The binder in this study covered a patch of helices and loops on a DUF3849 domain-containing protein from Dehalobacter. One helix offered valine and isoleucine side chains, with polar residues and an arginine farther along. Beside it lay a glycine-containing loop, and a tyrosine and an asparagine from another helix marked the patch's edge.

The target sequence: MRNYDTVERWRDEYYCKLQDCKKAMMDDYALSQAYNNHTFREFMEQLIGTHGLEHVSLLLSNTIREAPWDGRYSGEIKAWANRYPAIQPAPAEQKEPMRIFALSLYEHPVILNQAARIAMQKEKELAHPKHKEPER

The starting 64-residue minibinder: MRREKAEKVYEKIREIVAEARKKYGELSNYAKLKIADRGLDLFAKLHGDHTNSDIDELLDIVDA

This is the structural model for those sequences.
Amino acid sequence: MRNYDTVERWRDEYYCKLQDCKKAMMDDYALSQAYNNHTFREFMEQLIGTHGLEHVSLLLSNTIREAPWDGRYSGEIKAWANRYPAIQPAPAEQKEPMRIFALSLYEHPVILNQAARIAMQKEKELAHPKHKEPER
Amino acid sequence: MRREKAEKVYEKIREIVAEARKKYGELSNYAKLKIADRGLDLFAKLHGDHTNSDIDELLDIVDA
Repeated sequence: MRNYDTVERWRDEYYCKLQDCKKAMMDDYALSQAYNNHTFREFMEQLIGTHGLEHVSLLLSNTIREAPWDGRYSGEIKAWANRYPAIQPAPAEQKEPMRIFALSLYEHPVILNQAARIAMQKEKELAHPKHKEPER
Repeated sequence: MRREKAEKVYEKIREIVAEARKKYGELSNYAKLKIADRGLDLFAKLHGDHTNSDIDELLDIVDA
């Protein structure tokens, strides 16, 4: 995780990217709409391609981990979420805990569970013969 | 025990789906999502771990 020495760098290089990713998932009910229209895997793949697997996974894992008492998530997904670091807060000068709260995803648990399953699958795919560029 | 309790959740959800189909006909995708959400609420009341496979079975029932 990169250290940011100013609030401006943290905001511009870190927070805004997470915020943009959250907006892509939440605006116009995009995530739930993709789920309900059976285009969910395609949507998640485009989202990961546009915003990066790390940002998608941070948003999902931190949202799911914020409710450790929540029995609506599967054991596998809870374990996955617990392996991720907390979203990094602004440098000490920043007194804005609401920014971290503003990155929580407000979505049906079944949808968040299935989204996290796709993120986990992508992690496994990237961990295989990296870049999967066939050695030939 | 966990398995037996999960089967009670599946039976309850089958009832909800059947009643909804009898009353309204084909279920909208939103109605299916709400019923699936209800199933997860019932899983949560079991106070035990459930797996992604358990969720898959629930979703199959809702879509059946």

The binder met this surface with its second and third helices and the loop between them. All structures here were computer models, and all effects on binding were predicted from them rather than measured. Each design was compared with the baseline, the best sequence up to that point, and every substitution was in the binder.

## Design 1: D41Y, N52D

Scored together, D41Y and N52D drew a verdict of a large predicted loss. Binder D41 had only grazed target R72, but N52 had hydrogen-bonded to target S74 and N113 and rested against E76. Aspartate may have been unwelcome beside that glutamate, though the variant had no reliable pose to confirm it.

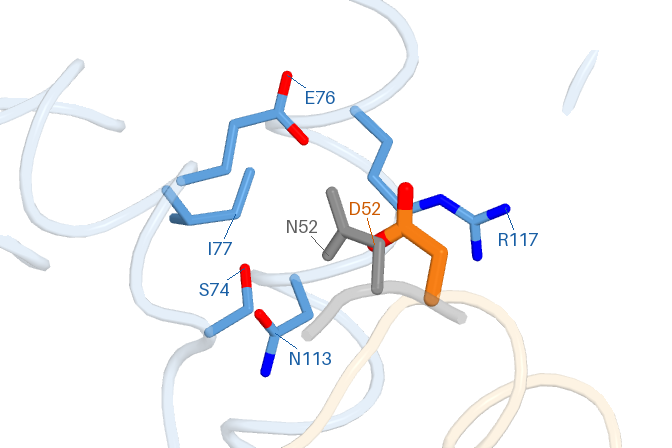
N52D near target S74, E76, N113 and R117, with the old side chain gray, the new one orange and target residues blue. These views use one predicted model apiece and draw its polar contacts as dashes; the discussion ignores those that don't recur across predictions.

## Design 2: L33E, D37E, H50F, I55Y

Carrying L33E, D37E, H50F and I55Y, the binder was predicted to be much weaker than the baseline. Binder L33 had nestled against target Y35, H108 and I111, a largely nonpolar spot where a charge would plausibly be costly. With no dependable complex, the four effects could not be separated.

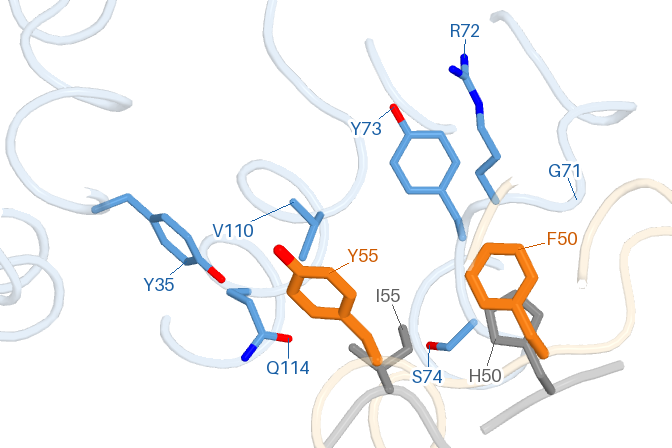
H50F and I55Y laid onto the baseline pose, near target Y35, G71 to S74, V110 and Q114.

## Design 3: Y30K, D37N, D41Q, D56R

The Y30K, D37N, D41Q and D56R variant was expected to lose much of its affinity. Its placement was uncertain, but binder D56 had formed a salt bridge with target R117, which arginine would repel. Binder D37's hydrogen bond to target H108 was also at stake.

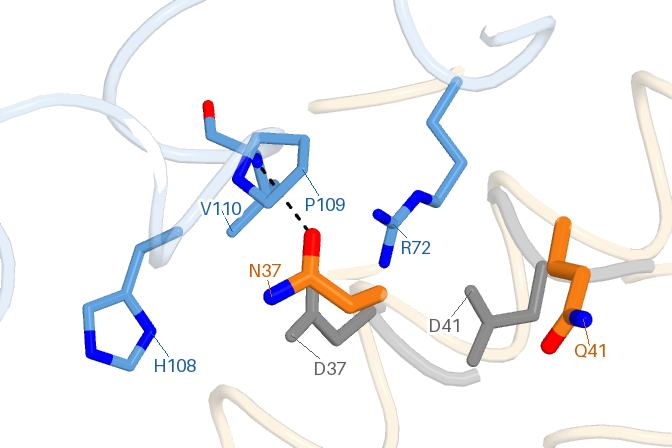
D37N and D41Q near target R72, H108, P109 and V110.

## Design 4: L46Q

For L46Q, the computed verdict was a gain. Neither leucine nor glutamine at this spot on the binder's second helix held a lasting contact with the target, so the interface did not explain the result. L46Q entered the baseline.

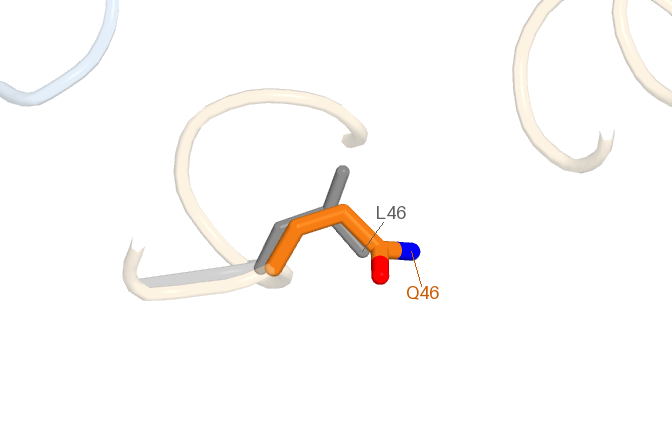
L46Q, with no target residue close enough to draw.

## Design 5: Y30W, H50F

With Y30W and H50F, the modelled binder was probably stronger than the baseline. In the binder's loop, H50 had lain against target Y73 and S74. F50 added packing against R72 and kept the backbone hydrogen bond to G75, suggesting that a nonpolar ring suited this loop.

Binder N52 also gained a backbone hydrogen bond to target R117, and I55 settled against target N113. W30 made no steady contact, where Y30 had brushed target H108. The credit belonged to the pair, and both were carried forward.

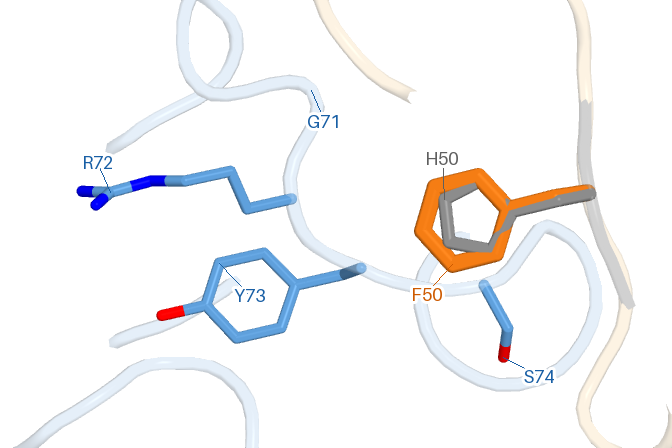
H50F beside target G71, R72, Y73 and S74.

## Design 6: L33I, D56E

The L33I and D56E variant was predicted to lose considerable affinity. Binder I33 touched the same target residues as leucine had, while E56 kept the salt bridge to target R117 and added a hydrogen bond to Q114. Binder A36 gained packing against target V110, but N52 lost its backbone bond to R117. These modest shifts did not account for so large a drop.

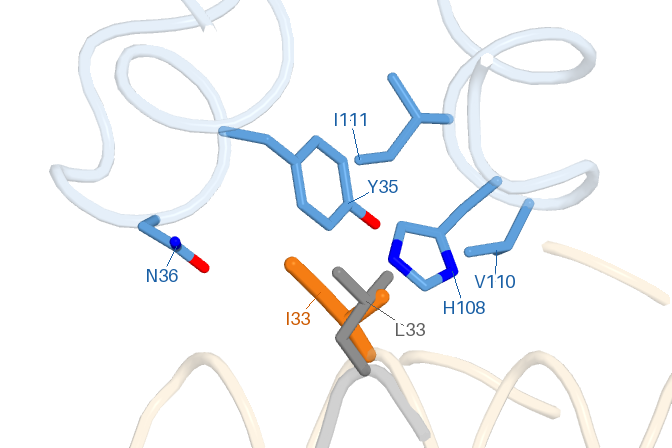
L33I among target Y35, N36, H108, V110 and I111.

## Design 7: D37S, A44K, N52F, I55V

Scoring D37S, A44K, N52F and I55V gave a verdict of a heavy predicted loss. No trustworthy pose emerged. Phenylalanine could not reproduce binder N52's side-chain hydrogen bonds, and lysine may have crowded the spot where the small A44 had met target G71.

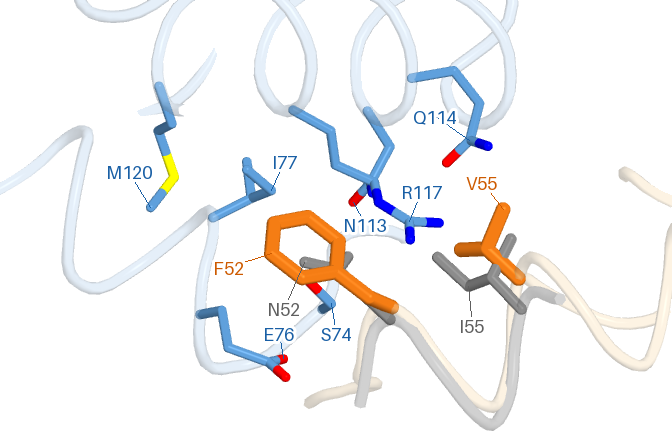
N52F and I55V laid onto the baseline pose, near target S74, E76, N113 and R117.

## Design 8: N29D, N52Y

Bearing N29D and N52Y, the binder was expected to be far weaker than the baseline, and it could not be placed with confidence. Binder N29 had hydrogen-bonded to the backbone of target N36, and aspartate lacks the amide's ability to donate such a bond. Tyrosine may also have been too bulky for N52's polar niche.

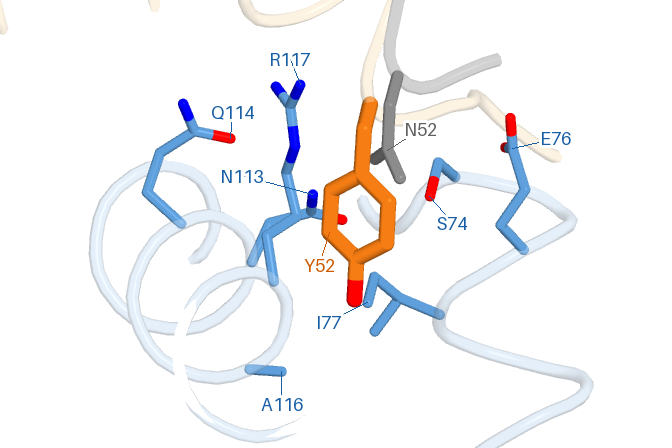
N52Y laid onto the baseline pose, near target S74, E76, N113 and R117.

## Design 9: D49P

The D49P variant was predicted to suffer a steep fall in affinity. Binder D49 had only skimmed target G75, yet the variant had no convincing pose. Proline restricts the backbone, so it may have distorted the loop that presented the neighbouring F50.

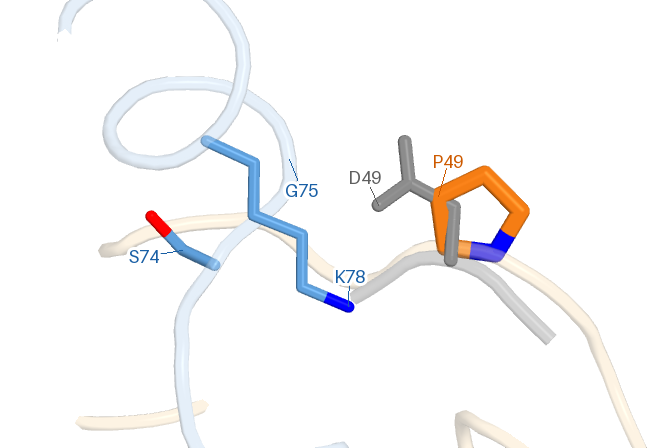
D49P near target S74, G75 and K78.

## Design 10: L33F, F50H

The computed verdict on L33F with F50H was a large loss. Binder F33 lay against target Y35 and V110, giving up leucine's contacts with H108 and I111. H50 hydrogen-bonded to the backbone of target G71 and R72, but lost the packing on Y73 and the backbone bond to G75. Binder N29 and N52 also lost their bonds to target N36 and R117, respectively, suggesting a disturbance across the interface.

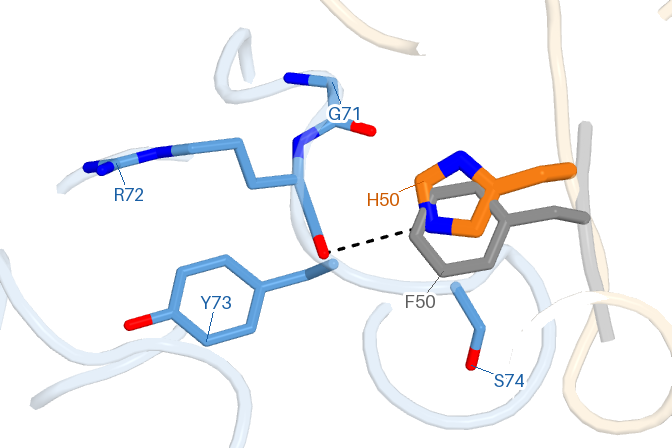
F50H beside target G71, R72, Y73 and S74.

## Design 11: L40F, A44Q, T51M, N52L

Carrying L40F, A44Q, T51M and N52L, the binder was modelled as much weaker than the baseline. It moved to a different pose. Binder L40 had rested on target R72, P109 and V110, whereas F40 met Q19 and A102, and L52 landed against target V7, W10 and R99. Extra bulk and the loss of N52's polar group may have made the original site untenable.

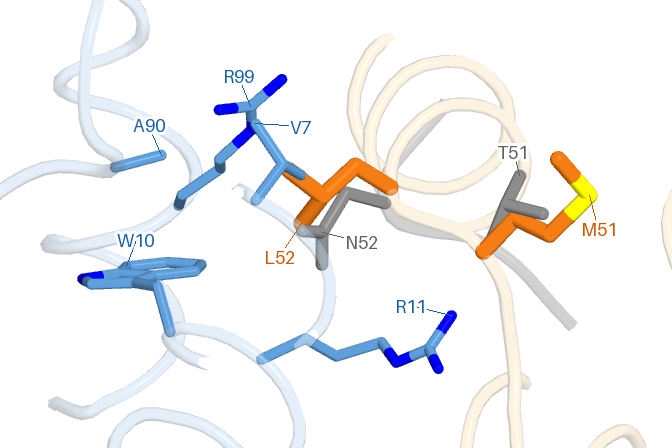
N52L and T51M near target V7, W10, R11 and R99, with the old binder laid onto the new pose.

## Design 12: L33R, D37A, D49E, L59M

The L33R, D37A, D49E and L59M variant was expected to shed much of its affinity. Binder positions 49 and 59 had been peripheral, but L33R put a charge into nonpolar packing and D37A shortened a side chain that had touched target H108. Without a reliable pose, these remained only suspects.

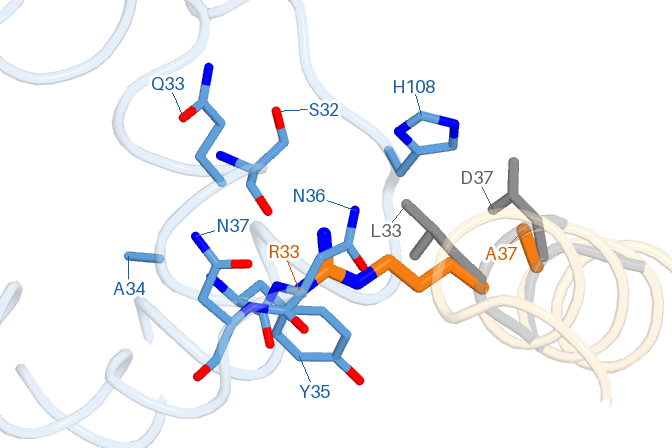
L33R and D37A laid onto the baseline pose, near target S32 to N37 and H108.

## Design 13: N52D, I55F

Scored as a pair, N52D and I55F received a neutral predicted verdict. Binder D52 lost the hydrogen bond to target N113 and the backbone bond to R117. It gained a salt bridge with R117, but sat close to the like-charged E76. Binder F55 spread from target N113 onto V110 and Q114, while L33 and A36 also reached V110. Gains and costs may have cancelled, and the baseline stayed unchanged.

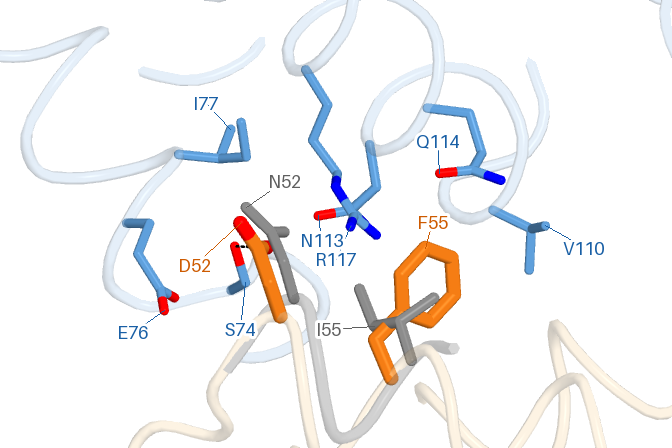
N52D and I55F near target S74, E76, V110, N113, Q114 and R117.

## Design 14: L59F

With L59F, the binder was predicted to be far weaker than the baseline. L59, on its third helix, had made only glancing contact with target Y35, V110 and Q114. The variant had no settled pose, perhaps because that gap could not accommodate a rigid ring.

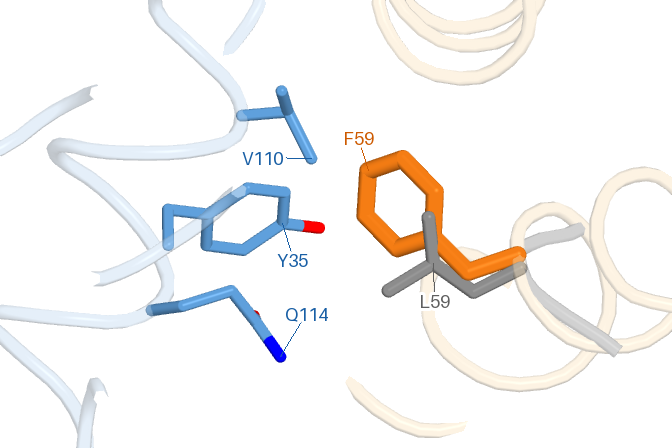
L59F laid onto the baseline pose, near target Y35, V110 and Q114.

## Design 15: K23E, D41R, T51S, I55M

The K23E, D41R, T51S and I55M variant was predicted to gain affinity. Binder R41 packed against target R72, which D41 had hardly reached, and binder D37 formed a salt bridge with that same arginine. M55 kept isoleucine's contact with target N113, S51 stayed marginal, and E23 remained off the interface.

Binder D49 settled onto target G75, L33 traded target Y35 for V110, L40 let go of target P109, and N52 lost its backbone bond to target R117. Closer engagement of R72 may have helped, but no substitution was isolated. All four joined the baseline.

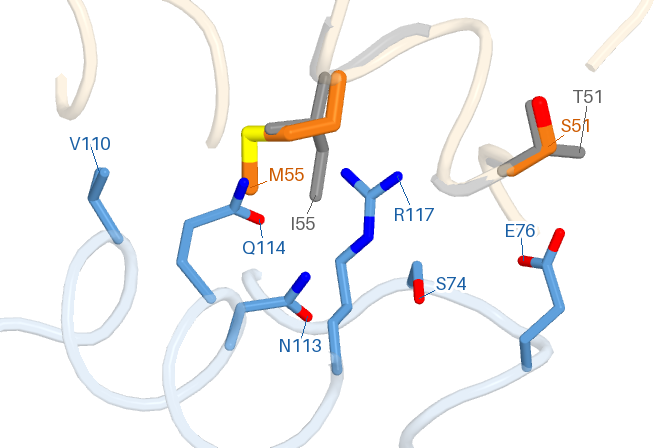
I55M and T51S near target S74, E76, V110, N113, Q114 and R117.

## Design 16: N52D

For N52D alone, the verdict was a large computed loss. Binder D52 again formed a salt bridge with target R117, at the price of the hydrogen bond to N113 and a negative charge beside E76. That trade appeared unfavourable. Design 13 may have masked it through F55's wider packing, although its baseline was different.

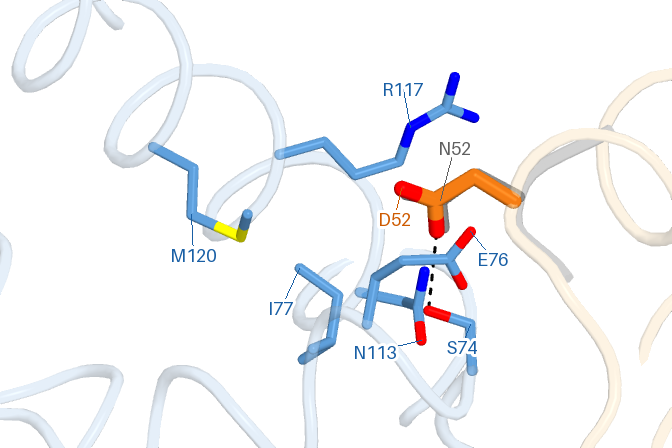
N52D among target S74, E76, N113 and R117.

## Design 17: D56E, L59V

Carrying D56E and L59V, the binder was expected to be much weaker than the baseline, and its pose was unresolved. Glutamate lengthened the side chain paired with target R117, while valine shortened the one near target V110. Design 6 had also included D56E, hinting that length mattered as well as charge, but the substitution was never tested alone.

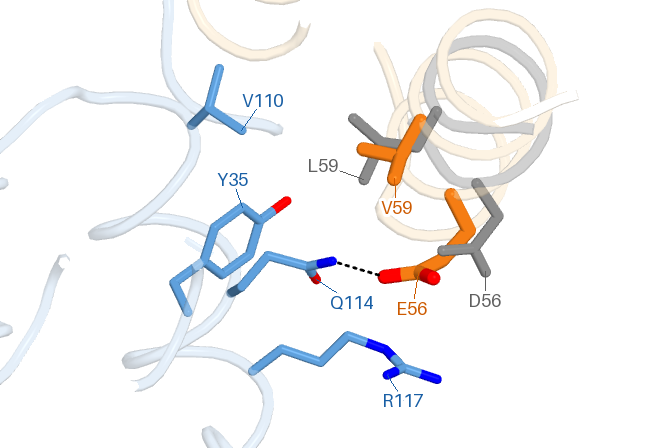
D56E and L59V near target Y35, V110, Q114 and R117.

## Design 18: L33N, L40V, D49Q, L59Y

The L33N, L40V, D49Q and L59Y variant was predicted to lose affinity sharply. It altered both binder leucines that packed against target V110, removed the charge behind D49's salt bridge to target K78, and put a ring at position 59 again. Any of these could have contributed, and no credible pose distinguished them.

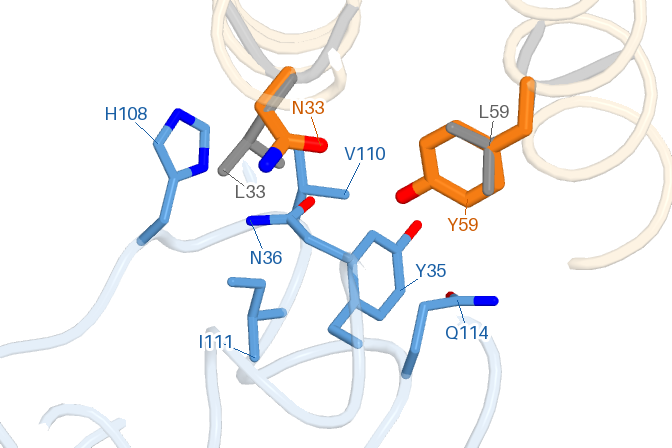
L33N and L59Y laid onto the baseline pose, near target Y35, H108, V110, I111 and Q114.

## Design 19: F50Y

Scoring F50Y returned a verdict of a large predicted loss. Binder Y50 kept phenylalanine's contacts and added hydrogen bonds to the backbone of target R72 and Y73, so the contacts did not explain the drop. One possibility was that burying a hydroxyl cost more than those bonds repaid.

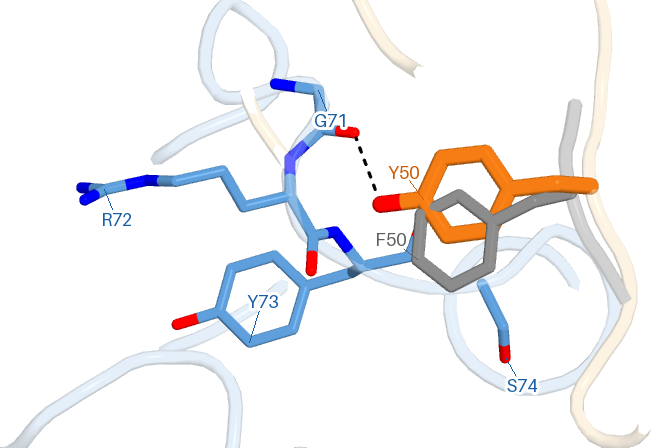
F50Y beside target G71, R72, Y73 and S74.

## What the predictions favored

The best overall was design 15, which carried K23E, Y30W, D41R, L46Q, H50F, T51S and I55M. It had a confidently modelled interface and was predicted to bind far better than the start.

Its sequence: MRREKAEKVYEKIREIVAEARKEYGELSNWAKLKIADRGLRLFAKQHGDFSNSDMDELLDIVDA

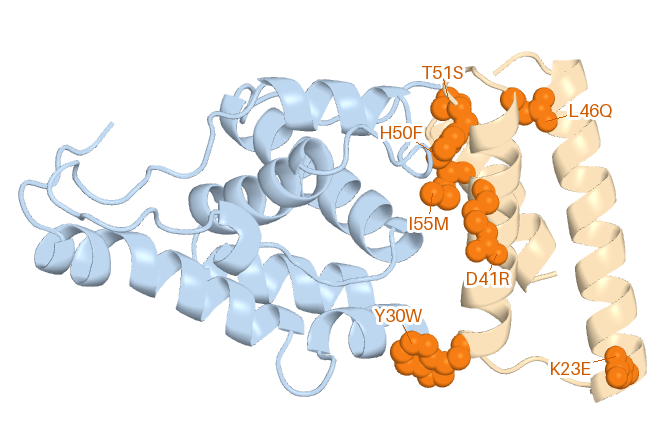
The final complex, with the target pale blue, the binder pale orange and side chains that differ from the start as orange spheres.

The clearest preferences came from single substitutions. The predictions favored phenylalanine over tyrosine at binder position 50, against target R72, Y73 and S74. They favored asparagine over aspartate at 52, where a neutral amide could bond to target S74 and N113 beside the acidic E76. They also disfavored proline at 49 and phenylalanine at 59, despite the light contacts there, and preferred glutamine to leucine at 46 for reasons the interface did not reveal.

Combined substitutions gave softer guidance. The predictions favored keeping binder leucines 33 and 40 over the target's V110 region, the small A44 against target G71, and N29 beside target N36. Binder aspartates 37, 49 and 56 paired with target R72, K78 and R117, respectively, while R41 and M55 packed against target R72 and N113. Designs with charged residues at 33, bulky nonpolar or aromatic ones at 52, or a longer or oppositely charged residue at 56 all fared poorly in the models. Overall, the predictions favored snug nonpolar packing bordered by well-matched polar groups, and an extra hydrogen bond or salt bridge was no guarantee of a gain.